Side-chain replacements in a nanobody against a DUF3553 protein

The target was a DUF3553 domain-containing protein from Alphaproteobacteria.

Target sequence: MAPDLMFSDSEIVTPGAWIRLPDQPDWGKGQVQSVVGPRVTVNFENRGKQVLNTHAIVLDVVQEARPPRG

Starting nanobody, numbered sequentially: EVQLVESGGGLVQPGGSLRLSCAASGRTSGIAIMAWFRQAPGQEREFVAGIIVFEDIPLYADSVRGRFTNSRDNSKNTLYLQMNSLRAEDTAVYYCAADIAYSEDEYSRPSQYEYWGQGTLVTVSS

Backbone model:
């Protein structure tokens, strides 16, 4: 039940995370390049580098920026 | 699900002024950039002016800098374009455009914008 709580509730957007915008499915997933407060720069598969205001849009974290165990 | 409606176009003499309005409605809270484009007959749409909504940073094409001013009424999601010192070459259909993201390198490209209004005609003629 609880072994992955730090990941299961994550709305955490950090550099290296992969995200998707549910309202823009055609953009594909994007990797977060930088986070400065609500200003988040993301490199999307199908739309290139874009600047978003994450306080004003809905996003899903597809993969957090946690490195794999080595 | 964003609708944009332009207004304020008309006929004006060279040297005159007009103020265009673009009212945004629908799911507007995520809009990151609003812009004006124009298209003269036989030409491609050309960027005129814009505003990065999140930062209130205005952007202007060189051809209009100093003559046109963007402003925005935050409470109404309305973008205004004050056009002063109008010239015959400003004659065009003016379109409002918006998107939920912006690109620092490509904000002047029409393909960067998902939402478009119907256009309002500005004619500068004596």
């Amino acid at each position: 039940m609880a072994p992955d709580l730090m990941f299961s509730d994550s709305e955490i957007v950090t550099p290296g995370a992969w995200i998707r915008l549910p309202d823009q499915p055609d953009w594909g997933k994007g990797q977060v390049q930088s986070v400065v407060g609500p200003r988040v720069t993301v490199n999307f598969e199908n739309r290139g580098k874009q600047v978003l205001n994450t306080h004003a849009i809905v996003l899903d974290v597809v993969q957090e920026a946690r490195p794999p165990r080595g | 699900e964003v609708q944009l409606v332009e207004s304020g176009g008309g006929l004006v003499q060279p040297g005159g002024s007009l103020r265009l309005s673009c009212a945004a409605s629908g799911r507007t809270s995520g809009i990151a950039i609003m812009a004006w484009f124009r298209q003269a007959p036989g030409q491609e749409r050309e960027f005129v002016a814009g505003i990065i909504v999140f930062e209130d940073i205005p952007l202007y094409a060189d051809s209009v800098r100093g003559r046109f001013t963007n402003s925005r009424d935050n409470s109404k999601n309305t973008l205004y374009l004050q056009m002063n010192s109008l010239r015959a070459e400003d004659t065009a259909v003016y379109y409002c455009a918006a998107d939920i993201a912006y690109s620092e390198d490509e904000y002047s490209r029409p393909s960067q914008y998902e939402y478009w209004g119907q256009g309002t005609l500005v004619t500068v003629s004596s």

All structures were computed, and every binding effect is a prediction rather than a measurement.

1. S29→A/S103→K changed a CDR1 serine that grazed target A56 and a CDR3 serine that grazed target K49 and Q50. The predicted effect on affinity was detrimental, and the starting design remained the baseline. No reliable pose emerged, although repulsion between the new lysine and target K49 is a possible cause.

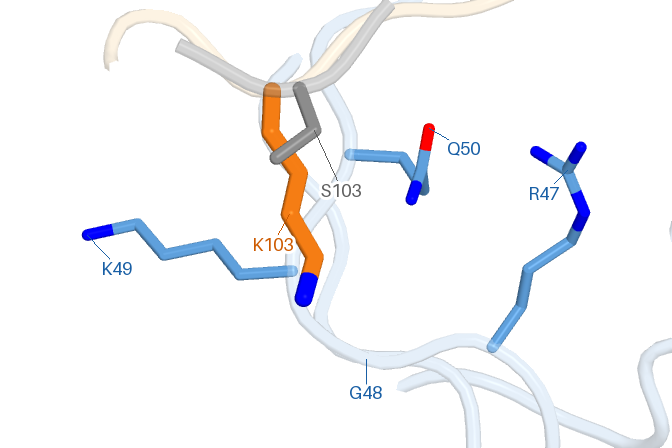
S103→K is shown near target R47, K49 and Q50, with the old side chain gray, the new one orange and target residues blue. Only one of the repeated predictions is pictured each time, with dashes for its possible hydrogen bonds; the text goes by what most predictions agree on, which may be fewer bonds.

2. E55→D/I100→F shortened the CDR2 acid paired with target R39 and enlarged a CDR3 residue resting against target Q24 and W27. Carrying both, the candidate was predicted to bind better and became the baseline. D55 kept the salt bridge, while F100 met target A56 and I57 and hydrogen-bonded backbone to backbone with target N53. Binder G30 also bonded to N53, and A101 traded target W27 for L52. This rearrangement apparently outweighed the loss of salt bridges from binder R27 to target D23 and binder D99 to target R47.

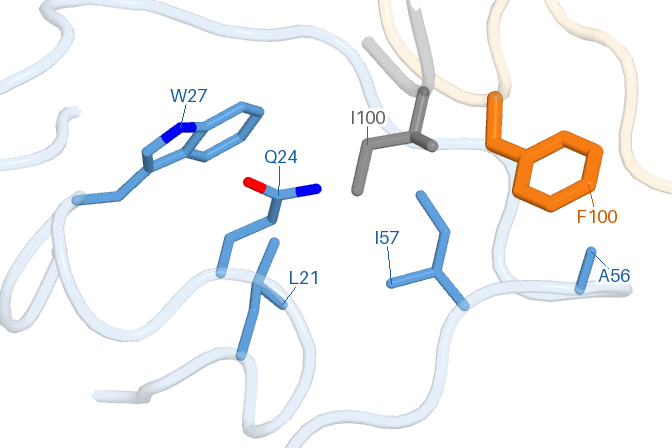
I100→F is shown with target L21, Q24, W27, A56 and I57.

3. G30→S/S108→Y replaced a CDR1 glycine whose backbone bonded to target N53 and a CDR3 serine without lasting contact. According to the model, the pair increased binding, and both were kept. S30 only brushed the target and Y108 made no persistent contact, but F100 exchanged target A56 for L21, Q24 and W27. The benefit may have been indirect, through better seating of that ring.

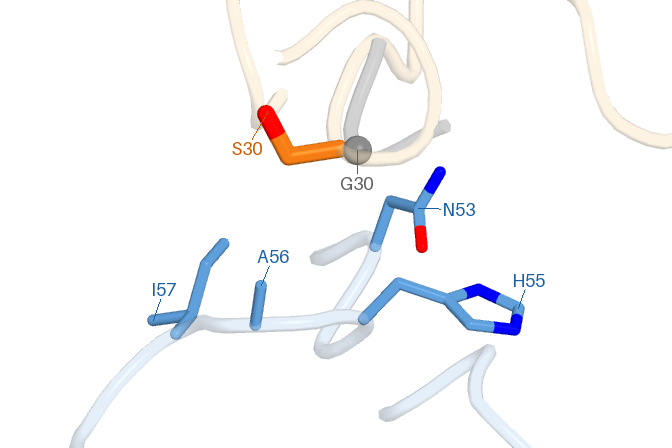
G30→S is shown with target N53, H55, A56 and I57.

4. A32→N/Q112→Y altered a CDR1 residue lightly touching target V51 and N53 and a CDR3 residue lightly touching target R47 and Q50. Checked in silico, it looked like a large downgrade and was dropped. The candidate could not be placed confidently; the larger side chains may have crowded the interface.

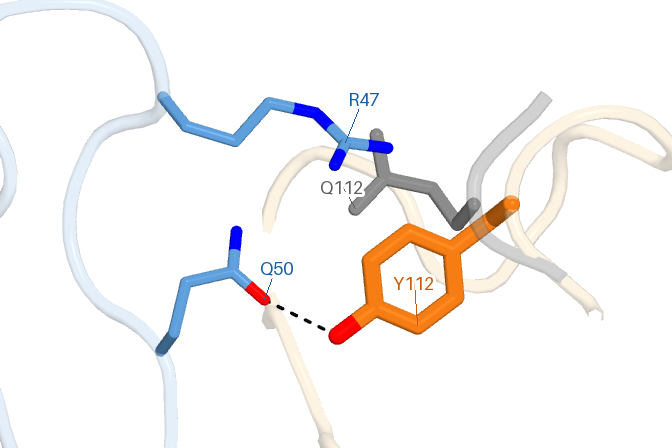
Q112→Y is shown with target R47 and Q50.

5. S30→Y/D55→Y put tyrosines in place of the serine bordering target N53, H55 and I57 and the aspartate paired with target R39. The expected effect on affinity was strongly detrimental, and the baseline stood. With no dependable pose, the missing charge and the added bulk both remained plausible causes.

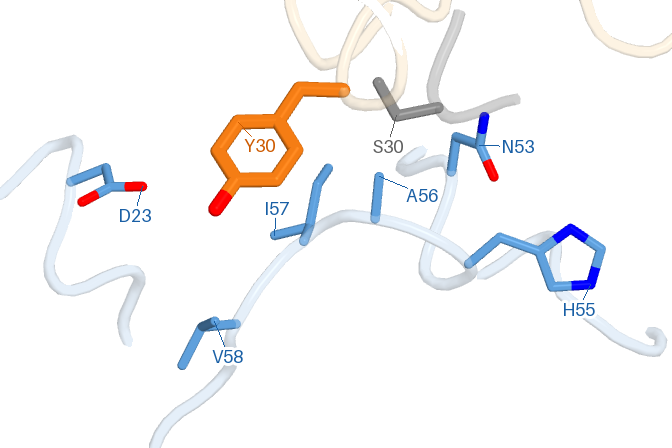
S30→Y is shown with target N53, H55, A56 and I57.

6. F54→Y/F100→R changed the CDR2 ring lying against target P38, R39, L52 and N53 and the CDR3 ring nestled among target L21, Q24, W27, L52 and I57. With these replacements, the binder was predicted to bind far worse than the baseline, and neither was kept. Its pose was uncertain. Arginine probably suited that largely nonpolar patch poorly, though the hydroxyl added at 54 could also have contributed.

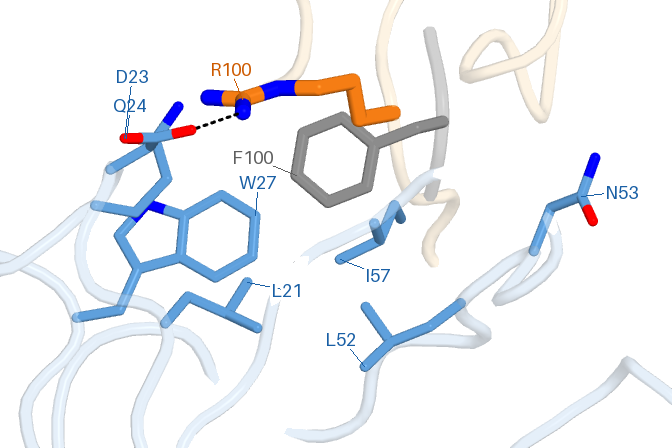
F100→R is shown with target L21, Q24, W27, L52 and I57.

7. F54→V/A101→V/Y102→K replaced the same CDR2 ring, an alanine touching target W27 and L52, and a CDR3 tyrosine that lay against target V51 and bonded to its backbone. In the model, the set sharply decreased binding and was discarded. No pose was trustworthy, but lost aromatic surface or crowding at 101 could explain the result.

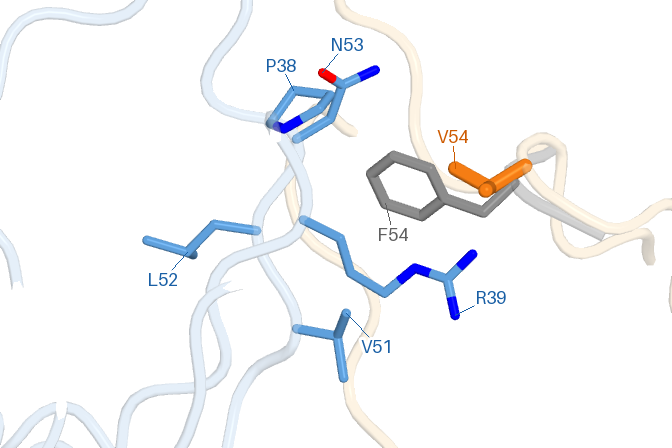
F54→V is overlaid on the baseline pose beside target P38, R39, L52 and N53.

8. S103→Q/S111→Y enlarged CDR3 serines that skimmed the target, the first at K49 and Q50 and the second at R47. Computationally, it looked like a downgrade and was not retained. Q103 hydrogen-bonded to target Q50, while Y111 leaned on target R47 and bonded to it through the binder backbone. These added contacts did not explain the decline.

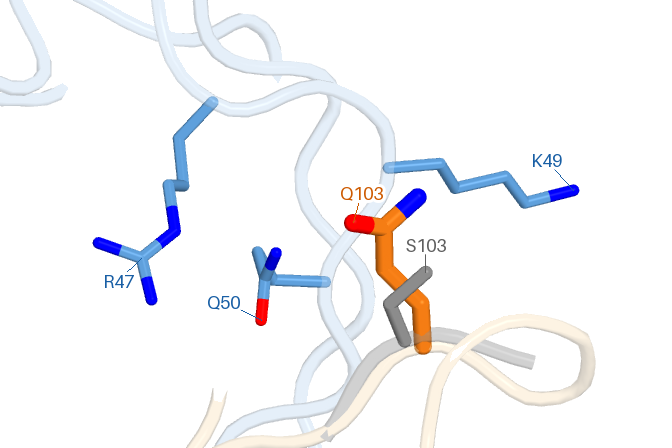
S103→Q is shown with target R47, K49 and Q50.

9. D55→G/F100→L/A101→V changed the partner of target R39, the ring on the nonpolar patch and the alanine against target W27 and L52. The predicted effect on affinity was severely detrimental, leaving the baseline unchanged. No pose was well supported. Loss of the acid, loss of the ring and branching at 101 could each have mattered.

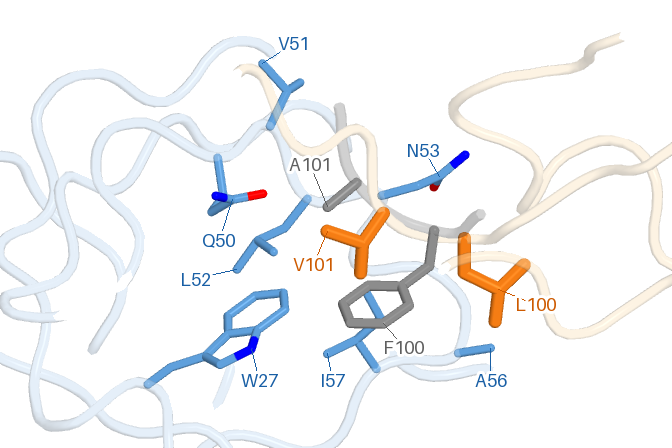
F100→L/A101→V is shown with target W27, L52, N53 and I57.

10. S30→G/D55→E/F100→I restored the starting residues beside target N53, opposite target R39 and on the nonpolar patch, respectively. Carrying them, the binder was predicted to bind far worse than the baseline, which stood. E55 still paired with R39 and the original salt bridges of binder R27 and D99 returned, but I100 reached only target Q24 and W27. Hydrogen bonds from binder S29 and I31 to target N53, and from binder R27 to target A56, disappeared. Broad packing and backbone bonding thus seemed worth more than the recovered charge pairs.

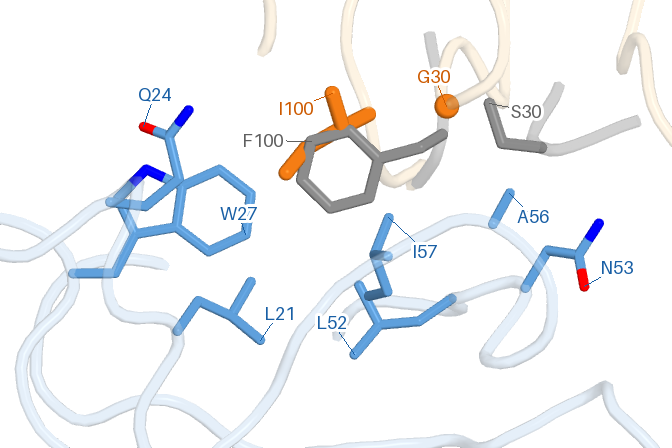
S30→G/F100→I is shown with target L21, Q24, W27, N53 and I57.

11. R27→Q/F54→Q/D55→L replaced a CDR1 arginine bonded to the backbone of target A56, along with the ring and acid engaging target R39. According to the model, this greatly decreased binding, and nothing was carried forward. The pose was unresolved, but leucine cannot form a salt bridge, and glutamine probably made a poor substitute for the ring.

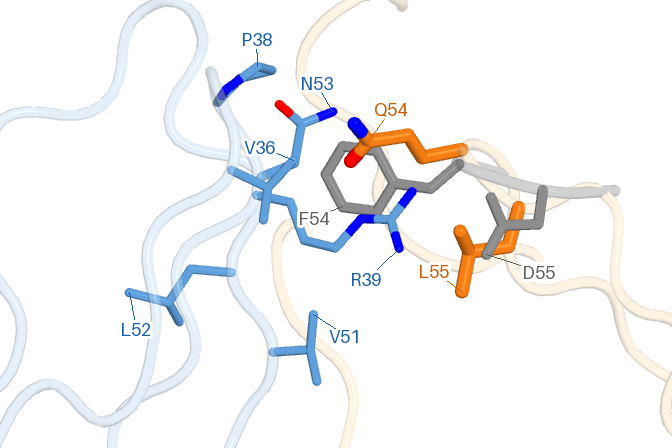
F54→Q/D55→L is overlaid on the baseline pose beside target P38, R39 and N53.

12. R27→Y/Y102→R/S111→T changed residues that respectively bonded to target A56, lay along target V51 and grazed target R47. In silico, the candidate looked like a major downgrade and was set aside. It had no convincing pose. One possibility is that arginine at 102 sacrificed packing while bringing positive charge near target R39.

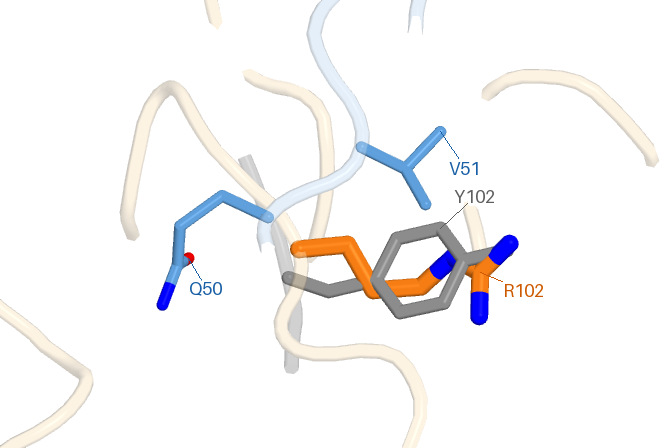
Y102→R is shown with target Q50 and V51.

13. I31→Q/P58→T/D105→S altered a CDR1 residue whose backbone bonded to target N53, plus CDR2 and CDR3 residues without sustained contact. The predicted effect on affinity was beneficial, and the candidate became the baseline. Q31 kept the backbone bond, while T58 and S105 remained unengaged. Binder S29 gained a hydrogen bond to target H55, whereas F54 lost its packing against target L52, and A101 against target W27. A shift in the loops may have been responsible, but no single replacement could be credited.

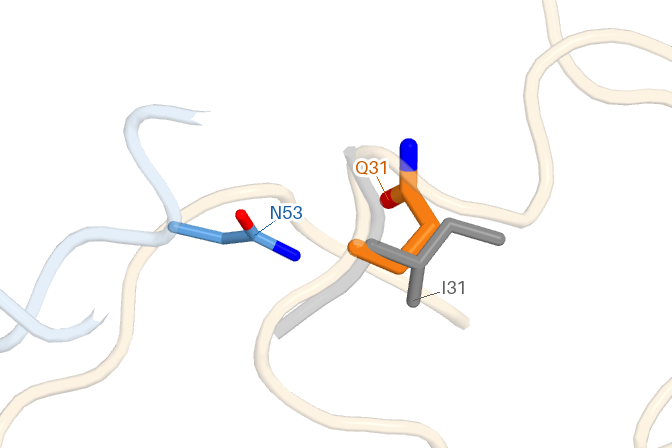
I31→Q is shown with target N53.

14. S29→N/F54→M replaced the serine bonded to target N53 and H55 and the ring covering target P38, R39 and N53. With this pair, the binder was expected to bind far worse than the baseline, and it was rejected. N29 kept the backbone bond to N53 but not the bond to H55, and M54 retained R39 and N53 but not P38. Position 29 may need a small hydroxyl, or position 54 a flat ring to cover the proline.

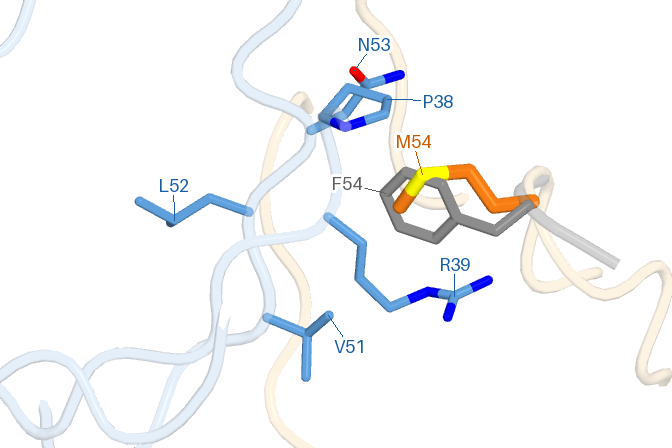
F54→M is shown with target P38, R39 and N53.

15. F100→Y/Q112→E added a hydroxyl to the ring on the nonpolar patch and a charge to a residue skirting target R47 and Q50. The model indicated a large decrease in binding, so the baseline was kept. E112 formed a salt bridge with target R47. Y100 kept its contact with target L21 and backbone bond to N53 and hydrogen-bonded to Q24, but no longer packed against W27, L52 or I57. The polar gains apparently failed to repay the lost hydrophobic contact.

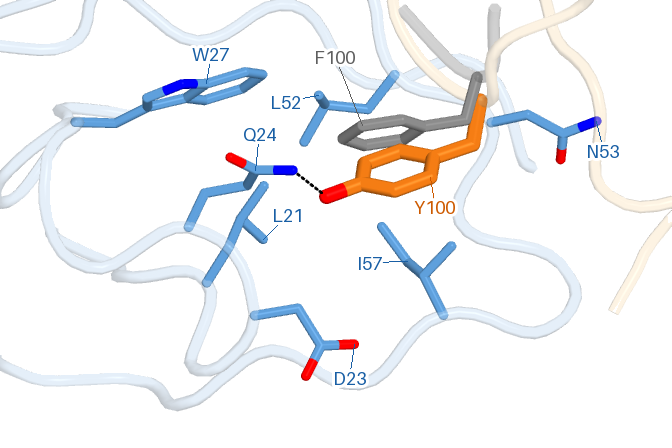
F100→Y is shown with target L21, Q24, W27, L52 and I57.

16. F54→K/Y102→F/S111→D changed the ring over target P38, R39 and N53, the tyrosine that lay along target V51 and now also hydrogen-bonded to R39, and the serine near target R47. Evaluated computationally, it looked like a steep downgrade and was not adopted. No reliable pose was found. Lysine may have repelled R39, and removing the tyrosine hydroxyl may have cost the bond to that arginine.

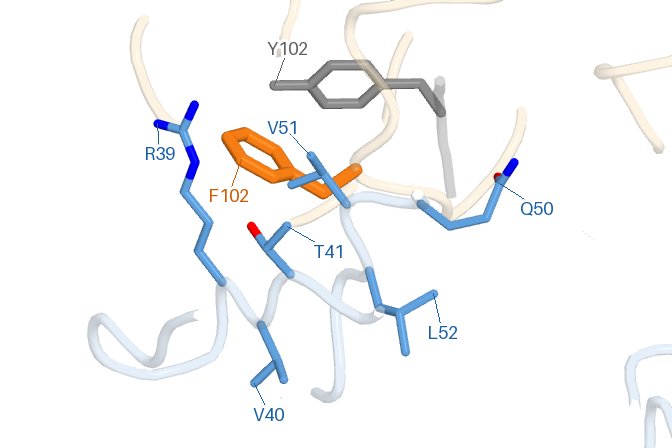
Y102→F is overlaid on the baseline pose beside target R39, Q50 and V51.

Candidate 13 was the best design overall, carrying G30→S/I31→Q/E55→D/P58→T/I100→F/D105→S/S108→Y. It was predicted to bind far better than the starting nanobody, and its interface was modeled with confidence.

Final sequence: EVQLVESGGGLVQPGGSLRLSCAASGRTSSQAIMAWFRQAPGQEREFVAGIIVFDDITLYADSVRGRFTNSRDNSKNTLYLQMNSLRAEDTAVYYCAADFAYSESEYYRPSQYEYWGQGTLVTVSS

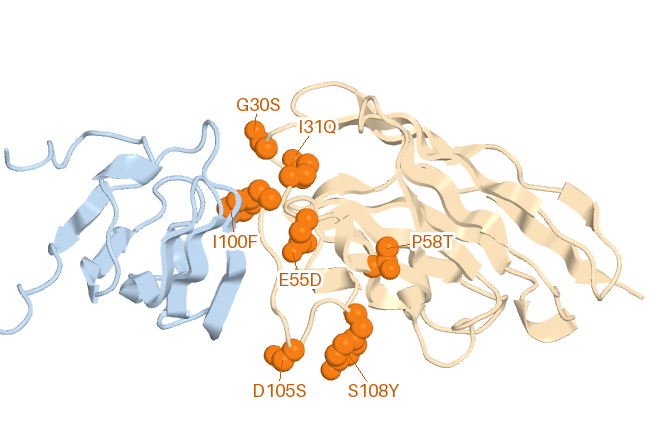
The final complex is shown with the target pale blue, the binder pale orange and side chains that differ from the start as orange spheres.

The predictions favored phenylalanine at binder position 100, spanning target L21, Q24, W27, L52 and I57, with a small alanine at 101 against L52. Around target R39, they favored phenylalanine at 54 to cover P38, aspartate at 55 for the salt bridge, and tyrosine at 102 to hydrogen-bond to R39 while resting on V51. Backbone bonds from binder positions 29, 31 and 100 to target N53, and from 102 to target V51, completed the interface, with serine at 29 also reaching target H55.

The predictions disfavored candidates with aliphatic or more polar residues at 54 or 100, no acid at 55, valine at 101, or positive charge at 102 or 103. Extra contacts with target R47 brought no net predicted gain. Because replacements were always made in groups, each of these positional preferences remains an inference.